# Designing a nanobody against a Salinarchaeum TrmB domain

The target is a TrmB N-terminal domain-containing transcription regulator from Salinarchaeum: MAVVESEARRAMCSEIESPTAKLVYLSLAEQGRASVQELQDRLGEPRITLYGVLDSLVDCGVVEVDRGSGGSVYAPA

The starting binder is a 113-residue nanobody: DVQLQASGGGSVQAGGSLRLSCVASQNISRFFPMGWYRQVPGSQRERVALIVDDETSYAGSVEGRFTISRDNAKNSIYLQMNNLKPEDSAVYYCRARDVRAYWGQGTQVTVSS

Predicted structure:
Amino acid sequence: MAVVESEARRAMCSEIESPTAKLVYLSLAEQGRASVQELQDRLGEPRITLYGVLDSLVDCGVVEVDRGSGGSVYAPA
Amino acid sequence: DVQLQASGGGSVQAGGSLRLSCVASQNISRFFPMGWYRQVPGSQRERVALIVDDETSYAGSVEGRFTISRDNAKNSIYLQMNNLKPEDSAVYYCRARDVRAYWGQGTQVTVSS
Repeated sequence: MAVVESEARRAMCSEIESPTAKLVYLSLAEQGRASVQELQDRLGEPRITLYGVLDSLVDCGVVEVDRGSGGSVYAPA
Repeated sequence: DVQLQASGGGSVQAGGSLRLSCVASQNISRFFPMGWYRQVPGSQRERVALIVDDETSYAGSVEGRFTISRDNAKNSIYLQMNNLKPEDSAVYYCRARDVRAYWGQGTQVTVSS
């Protein structure tokens, strides 16, 4: 049951396989929770790219998002 | 809570154009992402276009044909769809995200050959 659900979720979240998505996830896991601005500073990716990737990672449940004073803050789920 | 109202769908011949509108019930910061998604029956929703501030991105299948834009004074985003193809037929949804995702009700686009 759990294995089948994990495979279905992964198949539905194919963008998680992109090199950029992995880099974003690793930055959150290794360098700590971050806003989009902080991720841009760490990784050098355009804001639009980071927003698109983070949106997909949150939808897939591998990243969580919370409110911050200047916007959203992201962390590993 | 934010409500999003999408409109502007309809039926057109291939090669035609449509302009979708999405009006938010409250002011949404231009620094939070907004976008357009579409869904055909039996498939997952796919992102078509995204806008944050003045930056935009598009799915490859629509790049060069579709343009997303924002009018902050009207709390609205738009999708200009040119050179429409039958494969663009879908229900189109607007979406905004900050901590939570907010979805509009869909608007049907039908492109006949």

The site centers on a target helix carrying Arg47, Ile48, Tyr51, Gly52, Asp55, Val58 and Asp59, beside strands carrying Val65, Asp66, Arg67 and Ser72. Numbering is sequential along each chain and follows no antibody scheme. All structures and effects here are computed, so real binding may differ.

## 1. Arg97→Lys

Binder Arg97, in CDR3, forms salt bridges with target Asp55 and Asp59 and rests against Val58.

With Arg97→Lys, predicted binding is far down against the starting design, which remains the running best. The variant has no reliable placement on the target. Lysine keeps the charge, so arginine's broad guanidinium group may be needed to span the aspartates.

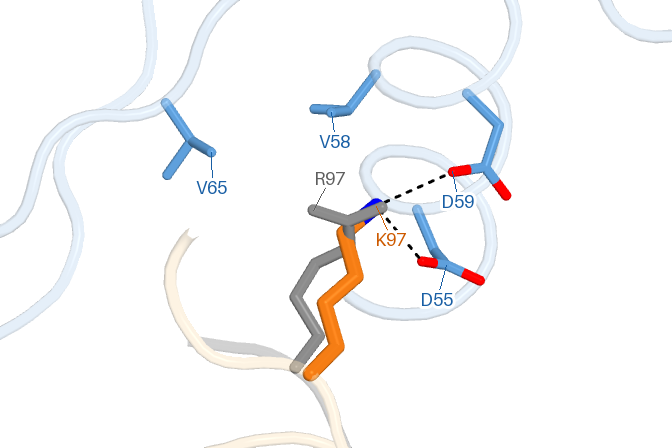
Arg97→Lys near target Asp55, Val58 and Asp59, with the old side chain gray, the new one orange and target residues blue. Each close-up shows one of several predicted models, with close polar atoms joined by dashes; the text follows the consensus of the predictions, so the two can differ.

## 2. Pro33→Val, Ile51→Leu, Arg97→Tyr

Binder Pro33, in CDR1, lies against target Tyr51. Binder Ile51, in CDR2, grazes target Ile48, and binder Arg97 bridges the aspartates.

This variant is predicted to bind far less strongly and is dropped. Its docking is uncertain. Losing the charge of Arg97 is a plausible cause, though the swaps cannot be separated.

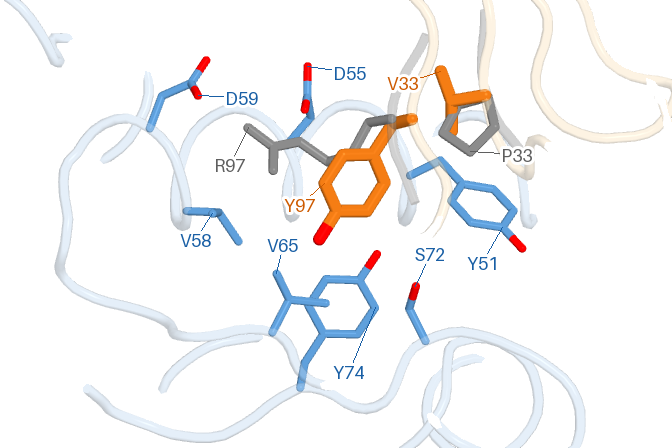
Arg97→Tyr and Pro33→Val laid onto the earlier pose, near target Tyr51, Asp55 and Asp59.

## 3. Tyr102→Ala

Binder Tyr102, at the end of CDR3, has no consistent contact with the target.

Introducing alanine sharply decreases predicted affinity, so tyrosine stays. No convincing complex emerges, and the contacts do not explain why. The ring may support CDR3 from within the nanobody.

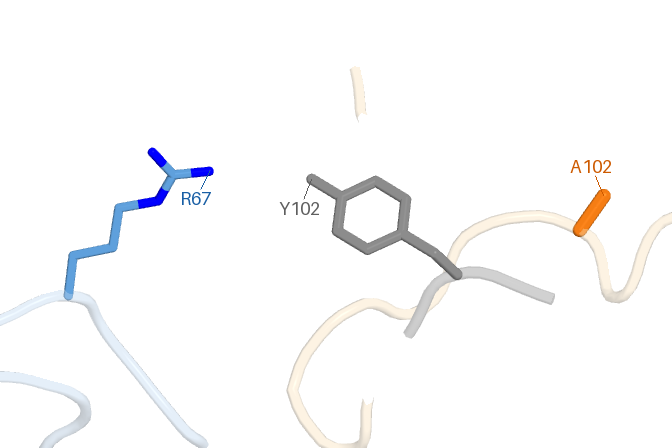
Tyr102→Ala laid onto the earlier pose, with target Arg67.

## 4. Thr56→Pro

Binder Thr56, in CDR2, only brushes target Ile48.

For this variant, modelled binding deteriorates, and it is set aside. Pro56 makes no lasting contact and the pose shifts. Binder Arg47 and Ser57 gain contact with target Ile48, and binder Leu50 with target Tyr51. However, binder Val52 leaves Ile48, and the hydrogen bonds from binder Phe31 to target Tyr51 and binder Tyr37 to target Asp55 disappear. Proline's constrained backbone may reshape CDR2.

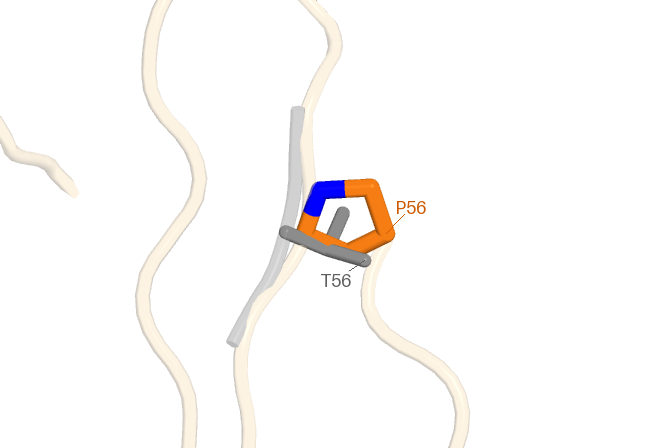
Thr56→Pro, with the old binder laid onto the new pose and no target residue close enough to draw.

## 5. Arg95→Asn

Binder Arg95, in CDR3, pairs with target Asp55 and Asp59.

The predicted verdict is strongly destabilizing for binding, so Arg95 stays. The variant cannot be placed with confidence. Asparagine is short and neutral, and probably supplies neither the reach nor the charge this acidic patch favors.

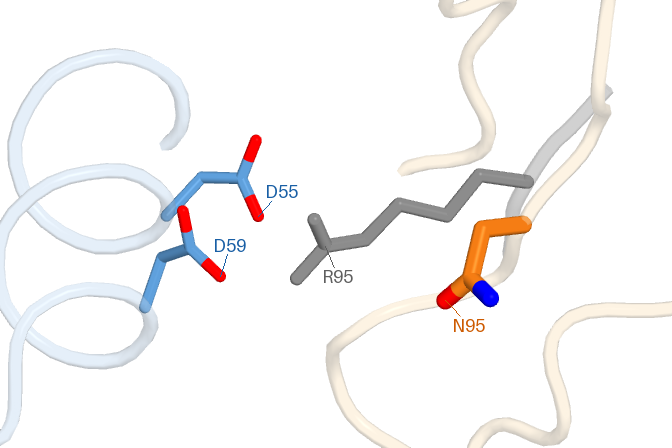
Arg95→Asn beside target Asp55 and Asp59.

## 6. Val52→Lys

Binder Val52, in CDR2, nestles against target Ile48 and Tyr51.

With Val52→Lys, modelled binding is far down against the running best, and the swap is discarded. No dependable pose appears. A long, charged side chain likely fits poorly on this hydrophobic surface, particularly with target Arg47 nearby.

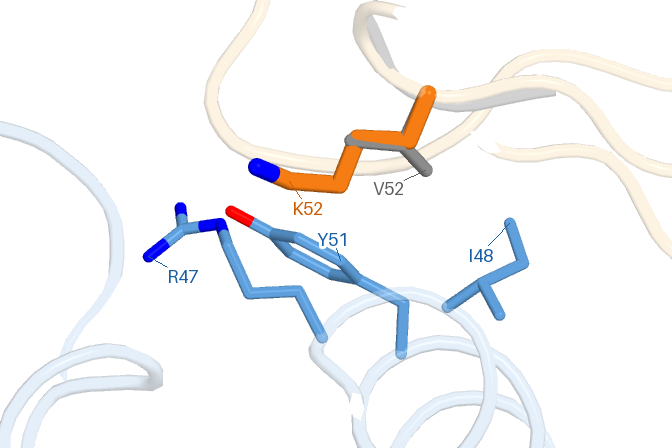
Val52→Lys laid onto the earlier pose, near target Arg47, Ile48 and Tyr51.

## 7. Phe32→Val

Binder Phe32, in CDR1, makes only glancing contact with target Ser72.

The Phe32→Val variant is predicted to bind more strongly and becomes the running best. Val32 itself has no stable target contact. Binder Ser57 now meets target Ile48, while the backbone of binder Phe31 loses its hydrogen bond to target Tyr51. The gain seems indirect, and these contacts do not clearly account for it.

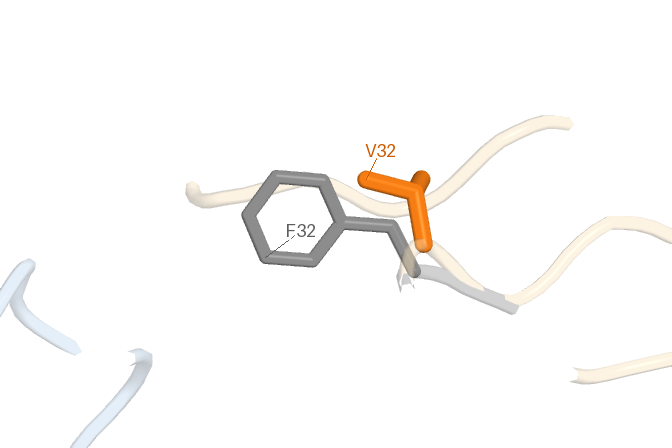
Phe32→Val, with the old binder laid onto the new pose and no target residue within drawing range.

## 8. Pro33→Glu

Binder Pro33 sits against the ring of target Tyr51.

Introducing glutamate greatly decreases expected affinity, so the Val32 design stands. The binding mode is unresolved. The new carboxylate would lie near target Asp55, where like charges may repel.

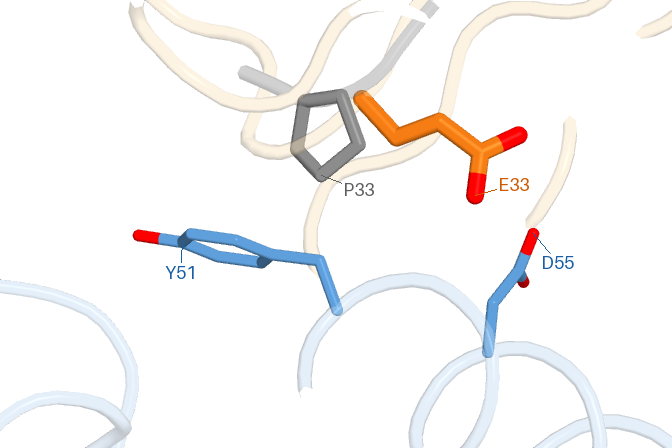
Pro33→Glu laid onto the earlier pose, beside target Tyr51 and Asp55.

## 9. Glu55→Asp, Arg95→His, Asp98→Gln

In the running best, binder Glu55 pairs with target Arg47 and touches Ile48. Binder Arg95 pairs with target Asp55 and Asp59, and binder Asp98 with target Arg67.

For this variant, computed binding deteriorates severely, and none of the swaps is kept. No trustworthy pose is found. Histidine is mostly neutral and glutamine is uncharged, so lost salt bridges are a likely cause, though no single swap can be blamed.

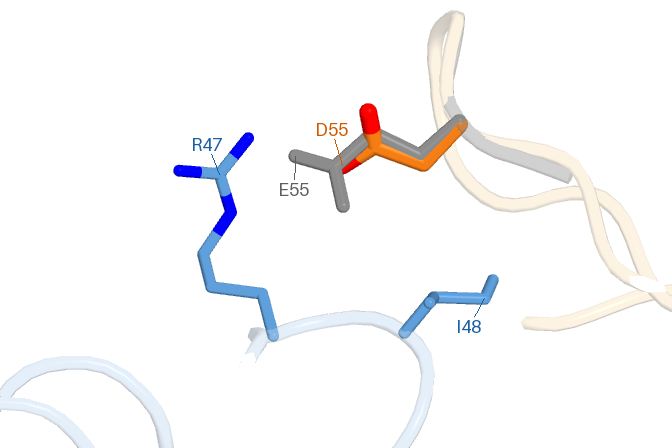
Glu55→Asp laid onto the earlier pose, near target Arg47 and Ile48.

## 10. Ser57→Gly

Binder Ser57, in CDR2, leans on target Ile48.

The predicted verdict is roughly neutral for binding, and the running best keeps serine. Gly57 only skims Ile48, and binder Val99 loses contact with target Val65. These contacts appear to contribute little.

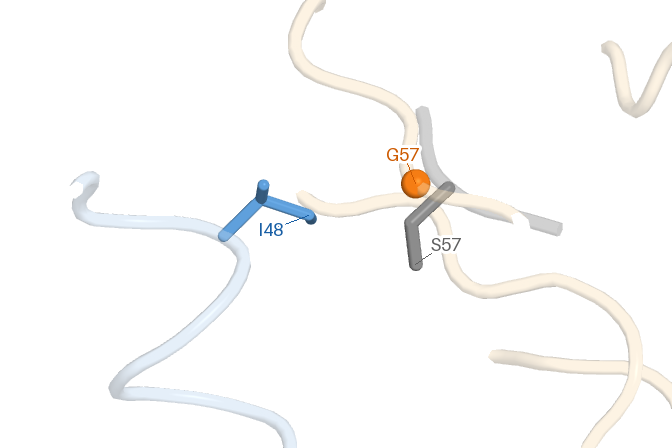
Ser57→Gly beside target Ile48.

## 11. Ile51→Tyr, Val52→Gln, Thr56→Phe

Binder Ile51 and Thr56 lie at the fringe of target Ile48, while binder Val52 presses against target Ile48 and Tyr51.

With these swaps, predicted binding is far down against the running best, which is retained. The nanobody adopts a different pose, in which neither new aromatic ring holds a target contact. Binder Gln52 touches target Tyr51 and hydrogen-bonds to Tyr74, but leaves Ile48. Together, the swaps may spoil the fit of CDR2 around Ile48.

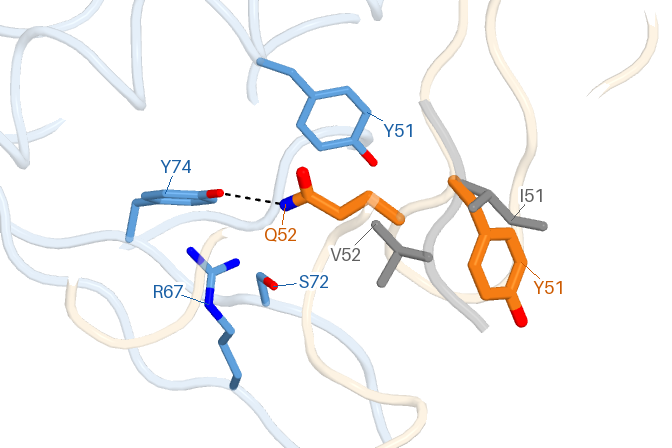
Val52→Gln and Ile51→Tyr, with the old binder laid onto the new pose, near target Tyr51, Arg67, Ser72 and Tyr74.

## 12. Val32→Phe, Leu50→Tyr, Val99→Thr

Binder Val32 has no regular target contact, and binder Leu50 touches target Ile48. Binder Val99 lies along target Val65, Asp66 and Arg67.

This variant is expected to bind more strongly and becomes the running best. The restored Phe32 meets target Tyr51. Binder Tyr50 covers target Ile48 and Gly52 and hydrogen-bonds to the Ile48 backbone. Binder Thr99 keeps target Asp66 and Arg67 but releases Val65.

Elsewhere, binder Asp53 gains a salt bridge with target Arg47, and binder Pro33 trades target Tyr51 for Asp55. Binder Tyr37 loses its hydrogen bond to target Asp55, and binder Ser57 leaves target Ile48. Tyrosine plausibly suits position 50 because glycine leaves room on the helix for a ring, but the credit belongs to the combination.

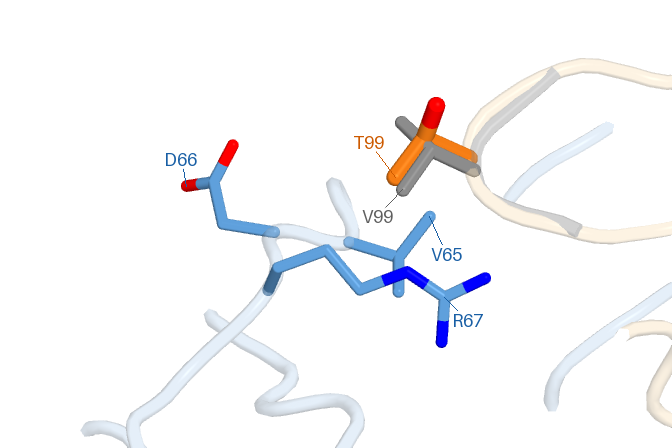
Val99→Thr beside target Val65, Asp66 and Arg67.

## 13. Arg97→His

Binder Arg97 still bridges target Asp55 and Asp59 and touches Val58.

Introducing histidine steeply decreases predicted affinity, so arginine stays. The complex is poorly defined. Like lysine and tyrosine, histidine lacks the guanidinium group that seems to suit these aspartates.

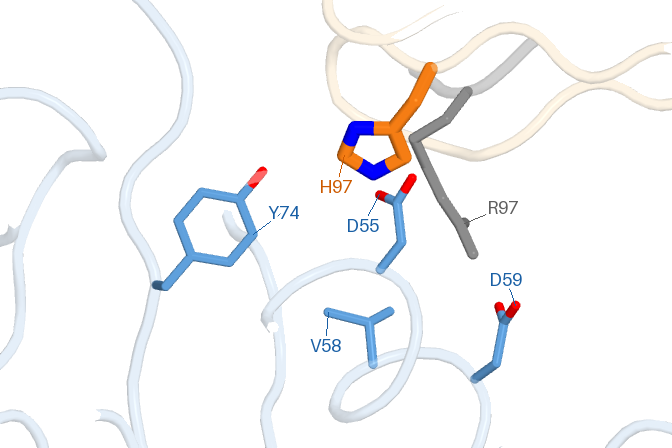
Arg97→His near target Asp55, Val58, Asp59 and Tyr74.

## 14. Glu55→Asp

In the current running best, binder Glu55 rests on target Ile48.

For this variant, modelled binding persists about unchanged, and glutamate is retained. The shorter acid still touches Ile48, while binder Arg47 gains a salt bridge with target Asp55 and a hydrogen bond to Ser56. Either acid seems acceptable here, suggesting that this swap was not the main problem in variant 9.

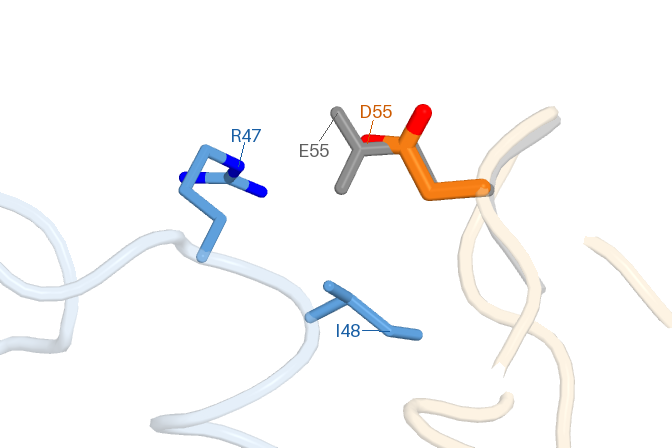
Glu55→Asp beside target Arg47 and Ile48.

## 15. Pro33→Met

Binder Pro33 now lies against target Asp55.

The predicted verdict is stabilizing for binding, and this variant becomes the running best. Met33 keeps the Asp55 contact. Binder Phe32 moves from target Tyr51 to Val65, Arg67 and Ser72, while binder Arg97 loses its close packing with target Asp55 but keeps the salt bridge. Replacing proline may free CDR1 to seat Phe32 on the strands, and methionine does so without the negative charge of glutamate.

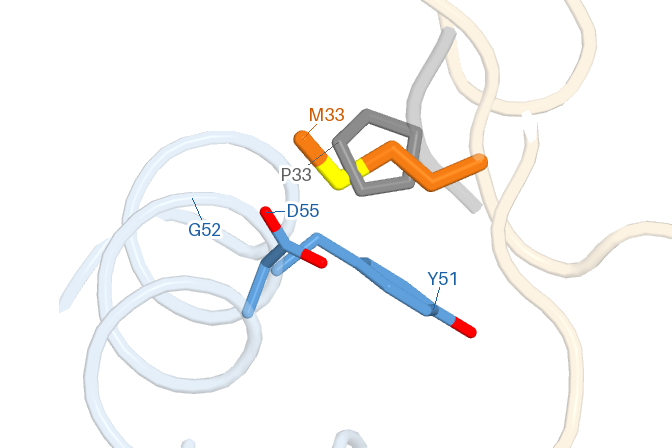
Pro33→Met near target Tyr51, Gly52 and Asp55.

## 16. Arg30→Tyr, Val52→Phe, Glu55→Asp

The backbone of binder Arg30 hydrogen-bonds to target Arg67. Binder Val52 contacts target Ile48 and Tyr51, and binder Glu55 touches target Ile48 and again pairs with Arg47.

With these swaps, expected binding is far down against the running best, and all are discarded. The docking is unreliable. Aspartate alone was tolerated earlier, so suspicion falls on the aromatic swaps. Phe52 may crowd a space suited to valine, though it is not tested alone.

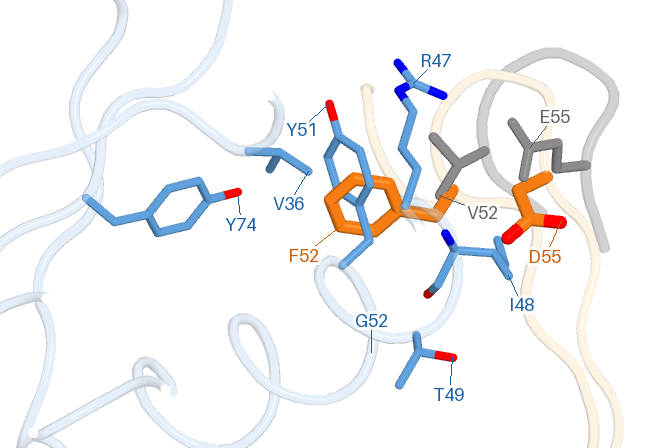
Val52→Phe and Glu55→Asp laid onto the earlier pose, near target Arg47, Ile48 and Tyr51.

## 17. Phe32→Gln

Binder Phe32 lies across target Val65, Arg67 and Ser72.

The Phe32→Gln variant is predicted to bind less strongly, so phenylalanine stays. Gln32 touches target Tyr51 and hydrogen-bonds to Ser72. Binder Arg30 loses its hydrogen bond to target Arg67, and binder Glu55 its salt bridge with target Arg47. The ring seems valuable once seated on the strands, which would explain why it was dispensable in variant 7, when it had little contact.

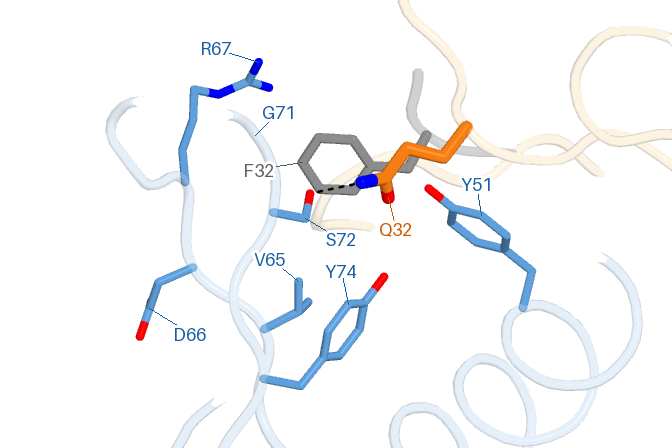
Phe32→Gln among target Tyr51, Val65, Arg67 and Ser72.

## 18. Glu55→Arg, Thr56→Met, Thr99→Leu

Binder Glu55 pairs with target Arg47 and touches Ile48, which binder Thr56 grazes. Binder Thr99 contacts target Asp66.

Introducing these swaps greatly decreases predicted affinity, leaving the running best in place. No credible pose results. A positive charge facing target Arg47 could be repulsive, but the two other, bulkier side chains may also contribute.

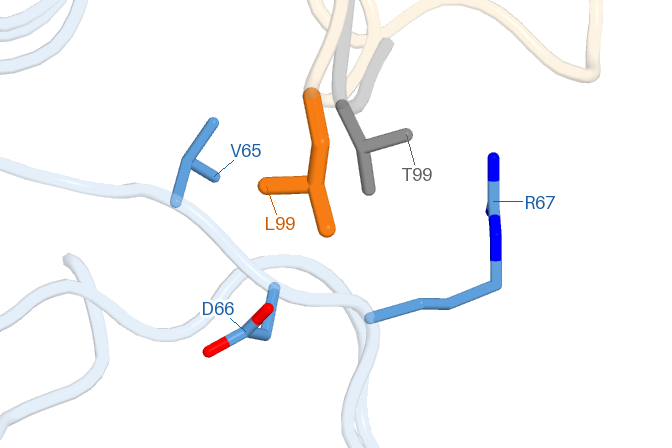
Thr99→Leu laid onto the earlier pose, beside target Val65, Asp66 and Arg67.

## The best design and what the predictions favor

The best design overall is variant 15: DVQLQASGGGSVQAGGSLRLSCVASQNISRFFMMGWYRQVPGSQRERVAYIVDDETSYAGSVEGRFTISRDNAKNSIYLQMNNLKPEDSAVYYCRARDTRAYWGQGTQVTVSS

It differs from the start by Pro33→Met, Leu50→Tyr and Val99→Thr. Its interface is modelled with confidence, and its predicted binding is far better than the starting design's.

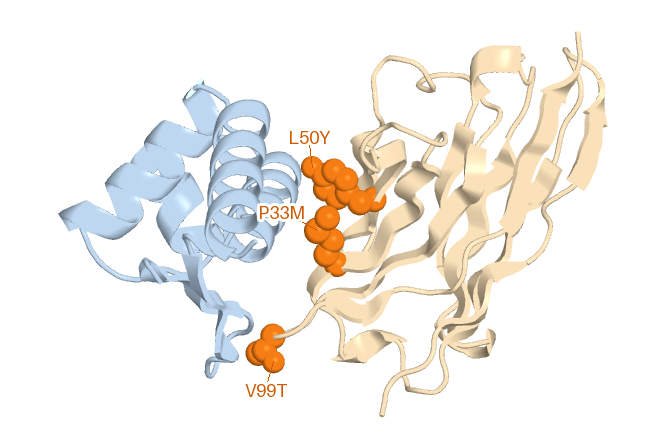
The final complex, with the target pale blue, the binder pale orange and side chains that differ from the start as orange spheres.

At target Asp55 and Asp59, the predictions favor arginine at binder positions 95 and 97. Even lysine substitutes poorly at 97. The framework's Tyr37 and Arg47 also engage target Asp55 in the final model.

Around target Ile48, Tyr51 and Gly52, they favor a compact hydrophobic residue at binder position 52. Tyrosine at 50 and threonine at 99 belong to the favored design, although neither is tested alone. In CDR1, the preference is for uncharged methionine at 33, with phenylalanine at 32 lying on the target's strands.

The target's arginines are met by binder acids: Asp53 and Glu55 at Arg47, and Asp98 at Arg67. Binder position 55 appears to accept either acid, and position 57 tolerates glycine.

On the binder, the predictions argue against replacing either CDR3 arginine, or placing glutamate at 33, lysine at 52 or proline at 56. They also disfavor trimming Tyr102 to alanine, even though it has no consistent contact with the target.